Fitting a nanobody to the valine-rich strands of a deaminase domain protein

The surface covered by this nanobody is a sheet edge and its surroundings, built largely from β-strands rich in valine. Small glycines and alanines lie among the valines, a phenylalanine and a few acidic side chains sit toward the margins, and a loop carrying an arginine and a histidine borders one side. It belongs to a CMP/dCMP-type deaminase domain-containing protein from the Terrabacteria group. Such a surface offers a binder mostly greasy contact and exposed strand backbone, with a few charged groups at the rim.

Every structure and every effect on binding described here was computed by a prediction model; none was measured in a laboratory.

Target sequence: MCGTVGAAIETATGDVFVGVCVDTASSLGFCAEHSAAAAMLTAGQSEIVRMVAVDRHGAVLAPCGRCREFIIQLDEANVDTLVMTDLDSSIALRELLPFR

Starting nanobody sequence: QVQLVESGGGSVQAGGSLRLSCAASGNTDSIFLMGWFRQGPGKEREGVASIITAAGLPYYTDSVKGRFTISQDNAKNTIYLQMNSLKPEDTAMYFCAGLGAGGGSWNSAKDYNYWGRGTQVTVSS

Predicted structure:
Amino acid sequence: MCGTVGAAIETATGDVFVGVCVDTASSLGFCAEHSAAAAMLTAGQSEIVRMVAVDRHGAVLAPCGRCREFIIQLDEANVDTLVMTDLDSSIALRELLPFR
Amino acid sequence: QVQLVESGGGSVQAGGSLRLSCAASGNTDSIFLMGWFRQGPGKEREGVASIITAAGLPYYTDSVKGRFTISQDNAKNTIYLQMNSLKPEDTAMYFCAGLGAGGGSWNSAKDYNYWGRGTQVTVSS
């Protein structure tokens, strides 16, 4: 059962990939950011300029530490990915990694 | 189940405007991306505009930028497509679509899970 988080990723070429959270009873799932990134990678792209994640009720959520690290490792330019923090605000992904 | 119902199609002269509506009903909590596709005679279905419903973030194909505006009313589970400065090449069957499972591209029809029946837009010269 999945639906706690949805995500969208905009690439440097202007393409947009979306994904939903994959959840399992044994915690074998992964976040919506991973689903969106997997679609992007399958299309042969890795540089992300902007992203957003939301919960089931539409609230914007900051990506978890696991998703932040995953996105950074896909392309070194992704330290500059703009992550939405609400409907009108964003922050660079590097600013969400104070312990990294 | 999710149902999508389009309305607002019709005929208009070039330069005119139409506003399409798409009302979603059923288990809509899982739909994160909604949008519009169109298909002209003998052509493939192409993405026109979509919106990330929670964030209000819109995407448009290049041929409609500046002329079409997608918007939403979450209280009514409805999205709209305001189509201004219409051209004969905008003539097509317009479909509302929703994505709520898996991953994909905003403008790739095969990635969308839910579809409406379509509403015809005809722009005469």
């Amino acid at each position: 059962m999945c639906g706690t988080v949805g995500a969208a990723i905009e690439t440097a070429t202007g393409d947009v990939f979306v994904g939903v959270c994959v959840d399992t009873a044994s915690s074998l799932g992964f976040c919506a950011e991973h689903s969106a990134a997997a679609a992007m990678l399958t299309a042969g792209q890795s540089e992300i300029v902007r992203m957003v994640a939301v919960d089931r009720h539409g609230a914007v959520l900051a990506p978890c530490g696991r998703c932040r690290e995953f996105i950074i490792q896909l392309d070194e330019a992704n330290v500059d990915t703009l992550v939405m923090t609400d409907l009108d605000s964003s922050i660079a992904l590097r600013e969400l990694l104070p312990f990294r | 189940q999710v149902q999508l119902v389009e309305s607002g199609g019709g005929s208009v002269q070039a330069g005119g405007s139409l506003r399409l509506s798409c009302a979603a009903s059923g288990n809509t909590d899982s739909i994160f991306l909604m949008g519009w596709f169109r298909q002209g005679p003998g052509k493939e279905r192409e993405g026109v505009a979509s919106i990330i419903t929670a964030a209000g973030l819109p995407y448009y194909t290049d041929s409609v930028k500046g002329r079409f505006t997608i918007s939403q009313d979450n209280a009514k589970n409805t999205i709209y497509l305001q189509m201004n400065s219409l051209k004969p090449e905008d003539t097509a069957m317009y479909f509302c679509a929703g994505l709520g499972a898996g991953g994909g591209s905003w403008n790739s029809a095969k990635d969308y899970n839910y579809w409406g029946r379509g509403t015809q837009v005809t722009v005469s010269s």

Residues are numbered sequentially along each chain, not by an antibody scheme. In the starting model, F32 in CDR1 of the nanobody packed against G6, V20 and V54 of the target, and L33 against V18. In CDR2, A54 lay on V54 and Y59 on V16. CDR3 ran beside a target strand: the backbones of G102, G104 and W106 hydrogen-bonded to those of V20, V18 and V16, while S105 rested on F17. This design was the first reference. Each step below changed the current reference, which was replaced only when a variant was predicted to bind better.

The first step was S105->H, in CDR3. The serine had packed on F17 of the target and made no hydrogen bond. The mutation was classed as affinity-enhancing by the prediction, and H105 was carried forward. In the model the histidine hydrogen-bonded to D15 and packed on both D15 and F17. A likely reason is that histidine offers a polar group to the acidic D15 and an aromatic ring to F17, where serine is small.

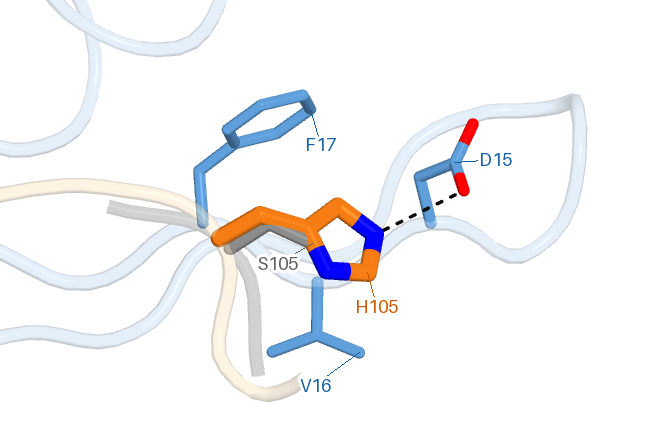
S105->H, with the old side chain in gray, the new one in orange and target residues D15, V16 and F17 in blue. These views use one predicted model apiece and draw its polar contacts as dashes; the text counts only contacts that most of the models share.

The next step was F32->G, in CDR1. In the reference, F32 packed on G6, A7, V18, V20 and V54 of the target. F32->G was expected to weaken binding, so F32 stayed. The glycine only grazed V20. Glycine has no side chain, so the loss of the ring's nonpolar contact probably explains the result.

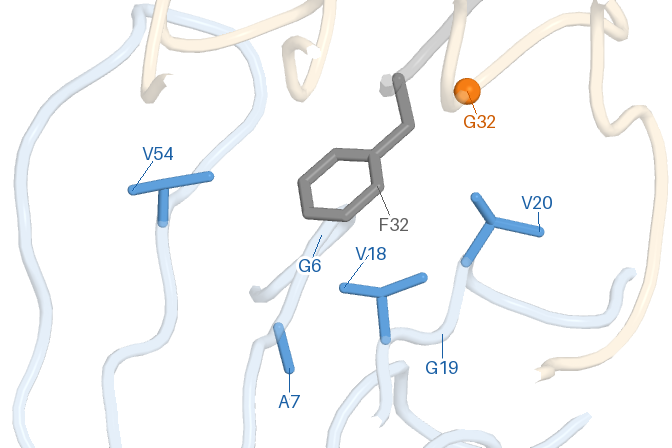
F32->G beside target residues G6, A7, V18, G19, V20 and V54.

The following step was G104->F, in CDR3. G104 had contributed a backbone-to-backbone hydrogen bond with V18 of the target. With G104->F in the sequence, predicted affinity was much lower, and the glycine was kept. The model gave no reliable placement of the variant, so there were no new contacts to interpret. The bulk of phenylalanine may not be tolerated where the two backbones run so close.

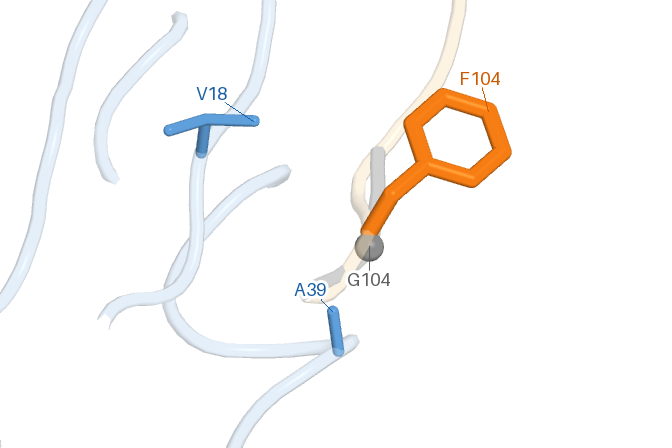
G104->F beside target residues V18 and A39.

Two mutations were then made together, F32->M in CDR1 and L57->Q in CDR2. F32 covered the patch formed by G6, A7, V18, V20 and V54, and L57 packed on L87 of the target. All told, the double variant was predicted to bind the target far more weakly, and neither mutation was kept. Its pose was too uncertain to show what either new residue did. Glutamine is polar and L87 is not, which may have contributed, but the pair cannot be separated.

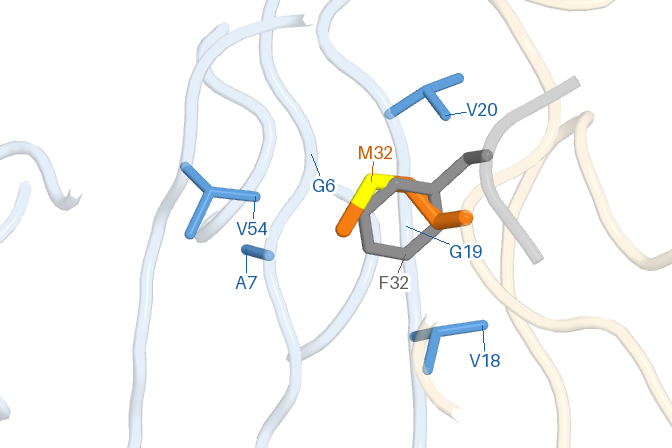
F32->M beside target residues G6, A7, V18, G19, V20 and V54.

The next step paired A54->K in CDR2 with G100->A in CDR3. A54 had made only slight contact with V54, D55, R56 and G58 of the target, and G100 had just reached V20. The pair was classed as affinity-enhancing by the prediction, and both K54 and A100 entered the reference. K54 now packed on H57, the neighboring A55 of the nanobody packed on G58, and A100 touched V20 as lightly as the glycine had. The longer reach of lysine probably helped, though G100->A was never tested alone.

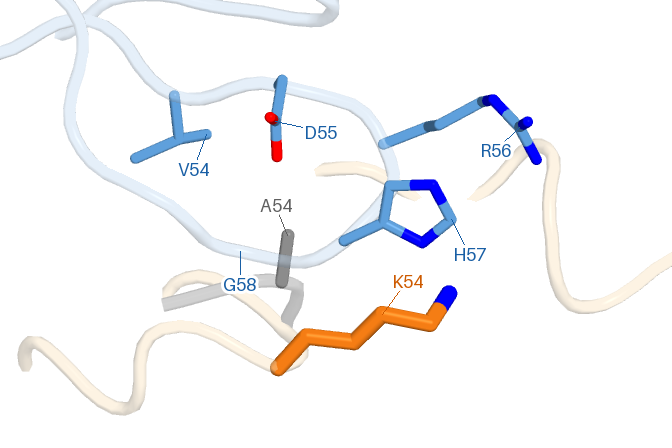
A54->K beside target residues V54, D55, R56, H57 and G58.

Another pair followed, F32->W in CDR1 and G102->K in CDR3. F32 still sat on its patch of G6, A7, V18, V20 and V54, while G102 made a backbone-to-backbone hydrogen bond with V20. The pair was expected to weaken binding severely, and the reference was unchanged. No trustworthy pose came back. A long, charged lysine seems a poor match for the nonpolar surroundings of V20, but the tryptophan may be equally to blame.

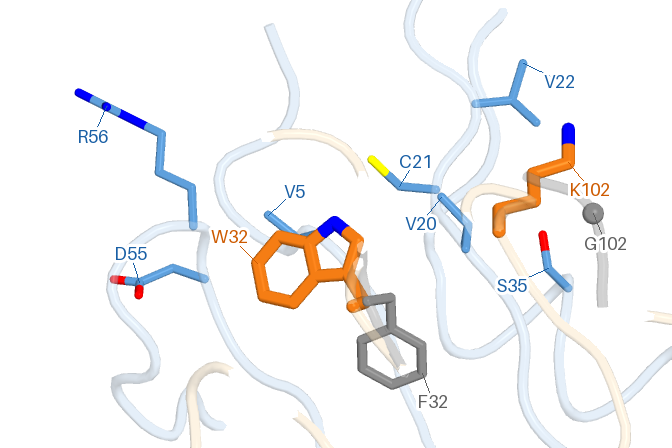
F32->W and G102->K, laid onto the pose of the reference, with target residues V5, V20, C21, V22, S35, D55 and R56.

The next step was L99->F, at the start of CDR3. L99 had touched V18 and V20 of the target only lightly. With L99->F in the sequence, predicted affinity was higher, and F99 was carried forward. The new side chain packed on both valines. The larger aromatic ring probably covers more of this nonpolar surface than leucine did.

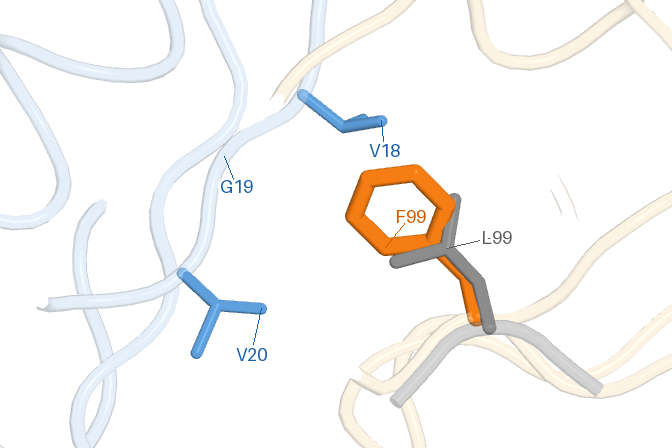
L99->F beside target residues V18, G19 and V20.

Then came L57->Y in CDR2 with G102->I in CDR3. L57 packed on V52, M84 and L87 of the target, and G102 held its backbone hydrogen bond with V20. All told, the double variant was predicted to bind the target more weakly, and both mutations were dropped. Y57 kept M84 and L87 but lost V52. I102 kept the backbone bond and added packing on V22, and Y59 gained contact with A8 and E10, yet F99 no longer packed on V20. The gains and losses are mixed, and the contacts do not settle which mutation did the harm.

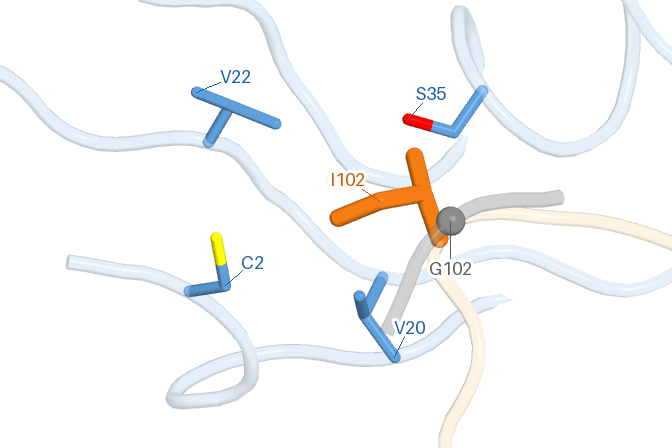
G102->I beside target residues C2, V20, V22 and S35.

The next pair was F32->T in CDR1 and K54->W in CDR2. F32 packed on G6, A7, V18, V20 and V54 of the target, and K54 on H57. The pair was classed as strongly affinity-reducing by the prediction, leaving F32 and K54 in place. The model could not settle on a pose. Threonine is much smaller than phenylalanine and would cover less of the nonpolar patch, but the share owed to K54->W is unknown.

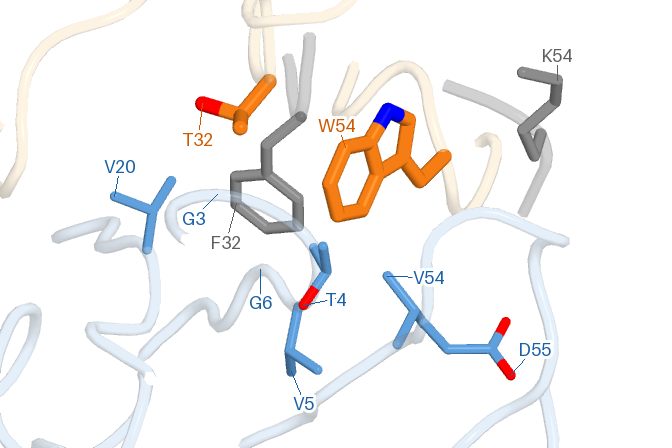
F32->T and K54->W beside target residues G3, T4, V5, G6, V20, V54 and D55.

The following step joined A55->F in CDR2 to W106->I in CDR3. A55 had packed on G58 of the target, and W106 had packed on V16 while sharing a backbone hydrogen bond with it. The pair was expected to improve binding, and both mutations were carried forward. F55 packed on V52, V54, G58, V60, M84, D86 and L87. I106 kept the backbone bond and packed on V16 and V18, and Y59 gained packing on E10. The large, nonpolar F55 probably accounts for much of the added contact, but the pair alone does not apportion the benefit.

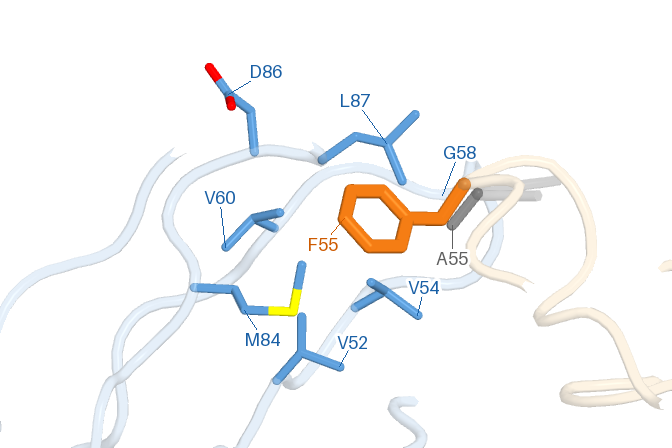
A55->F beside target residues V52, V54, G58, V60, M84, D86 and L87.

Next came G103->S and G104->R, neighbors in CDR3. G103 lightly touched V18, G19, S35 and A39 of the target, and G104 made its backbone hydrogen bond with V18. With both in the sequence, predicted affinity was much lower, and both glycines stayed. No dependable pose was available. Arginine is bulky and charged, which may be hard to fit beside V18, although this step did not isolate it.

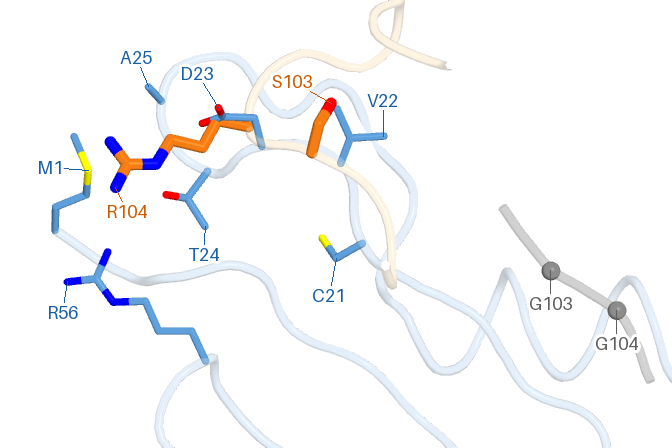
G103->S and G104->R, laid onto the pose of the reference, with target residues M1, C21, V22, D23, T24, A25 and R56.

The next step was F55->K, in CDR2. F55 packed on the broad nonpolar patch from V52 and V54 to M84 and L87, also touching G58, V60 and D86. All told, the variant was predicted to bind the target more weakly, so F55 remained. K55 packed only on V60 and L87, while K54 lost H57 and Y59 lost its packing on E10. A charged lysine is probably a poor substitute for an aromatic ring on so greasy a surface.

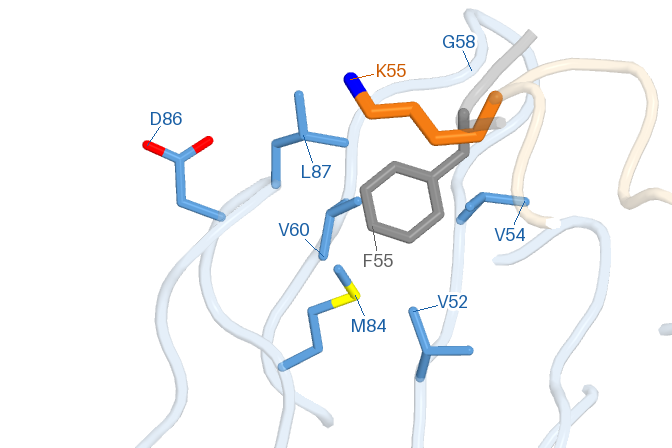
F55->K beside target residues V52, V54, G58, V60, M84, D86 and L87.

Then Y59->H in CDR2 was combined with G103->L in CDR3. Y59 hydrogen-bonded to E10 of the target and packed on E10 and V16, while G103 made only light contacts. The pair was classed as affinity-neutral by the prediction, and the reference stood. H59 merely brushed V16, L103 packed on S35 and A39, and I106 lost its packing on V18. The new contact from leucine may have offset the losses, but the pair cannot show this.

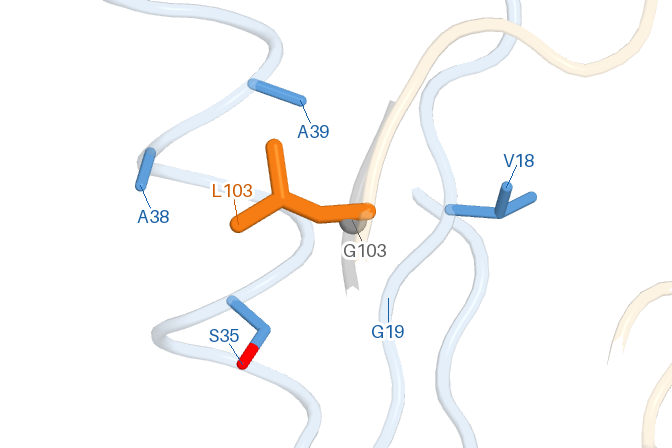
G103->L beside target residues V18, G19, S35, A38 and A39.

The next step was A101->W, in CDR3. A101 had only slight contact with V20 of the target. A101->W was expected to leave binding about as it was, and the alanine was kept. W101 touched V20 no more than alanine had. The extra size evidently brought little new contact with the target, which fits the flat result.

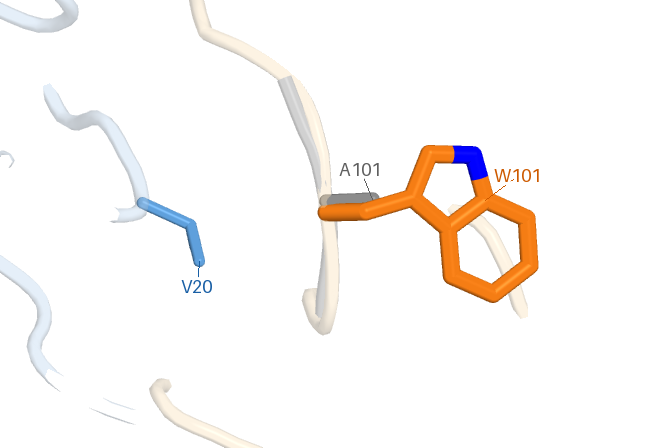
A101->W beside target residue V20.

Another CDR2 pair followed, F55->W and L57->V. F55 covered V52, V54, G58, V60, M84, D86 and L87 of the target, and L57 packed on M84 and L87. With both in the sequence, predicted affinity was lower, and neither was adopted. W55 packed on V52, V54, V60 and L87 but lost G58, M84 and D86. V57 only grazed L87, and Y59 lost its packing on E10. The shorter valine probably gave up some nonpolar contact, though the tryptophan's part is not separable.

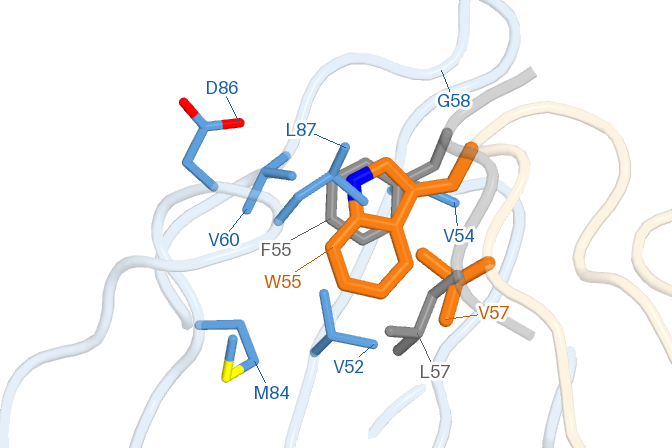
F55->W and L57->V beside target residues V52, V54, G58, V60, M84, D86 and L87.

The next step was G103->S alone, in CDR3. G103 lightly touched V18, G19, S35 and A39 of the target. All told, the variant was predicted to bind the target about equally well, and the glycine stayed. S103 packed on S35. Serine is small, so it probably fits here without adding much. Since this mutation was neutral by itself, the severe loss predicted for its pairing with G104->R points to the arginine, or to the two together.

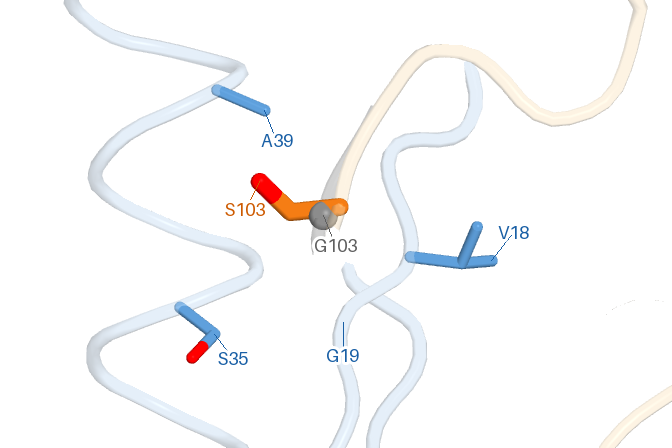
G103->S beside target residues V18, G19, S35 and A39.

The last step was K54->R, in CDR2. K54 packed on H57 of the target. The mutation was classed as affinity-neutral by the prediction, and K54 was retained. R54 packed on R56 and H57 and its side chain hydrogen-bonded to the backbone of R56. Lysine and arginine are both long and positively charged, which may be why they were interchangeable; the added hydrogen bond brought no predicted gain.

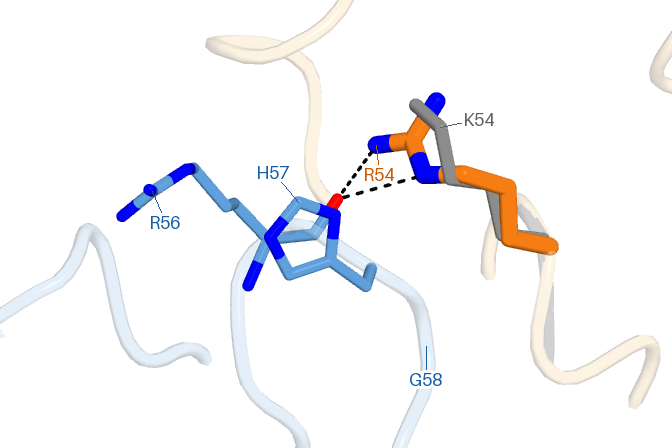
K54->R beside target residues R56, H57 and G58.

The best design was therefore the reference formed when A55->F and W106->I were added. It differs from the start by A54->K, A55->F, L99->F, G100->A, S105->H and W106->I, and it was predicted to bind far better than the starting nanobody.

Final nanobody sequence: QVQLVESGGGSVQAGGSLRLSCAASGNTDSIFLMGWFRQGPGKEREGVASIITKFGLPYYTDSVKGRFTISQDNAKNTIYLQMNSLKPEDTAMYFCAGFAAGGGHINSAKDYNYWGRGTQVTVSS

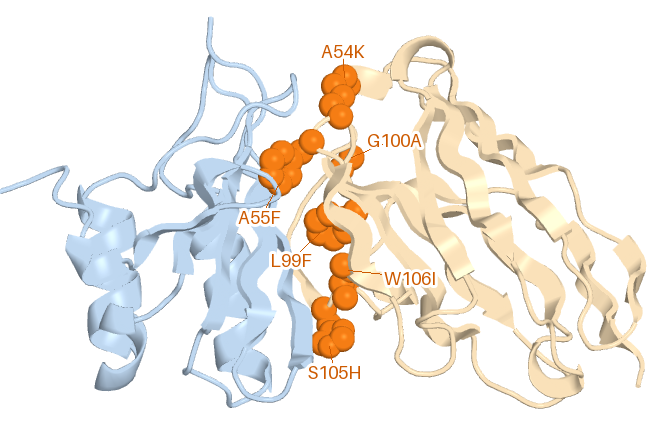
The whole final complex, with the target in pale blue, the nanobody in pale orange and the side chains that differ from the start as orange spheres.

For this target, the predictions favor a nonpolar core with polar contacts at its edge. At 32 they favor keeping phenylalanine over the patch around V20 and V54: glycine alone weakened predicted binding, while methionine, tryptophan and threonine failed only in pairs. At 55 they favor phenylalanine against V52, V54, M84 and L87; lysine was worse alone, and tryptophan was worse alongside L57->V. Leucine at 57 is the safest choice so far, though its replacements were never tested singly. Phenylalanine at 99 suits V18 and V20, and isoleucine at 106 suits V16 and V18, the latter with credit shared with F55.

At the rim, histidine at 105 suits D15 and F17, and a long, positively charged residue at 54 suits the loop around H57. Tyrosine at 59 can bond to E10, but its loss in a pair was predicted to cost little. Position 103 tolerated serine, and 101 tolerated tryptophan, without benefit. What the predictions most clearly advise against is a bulky side chain at 104, where the glycine backbone pairs with V18. Glycine at 102 also looks best kept, with less certainty, because its replacements were tried only in company.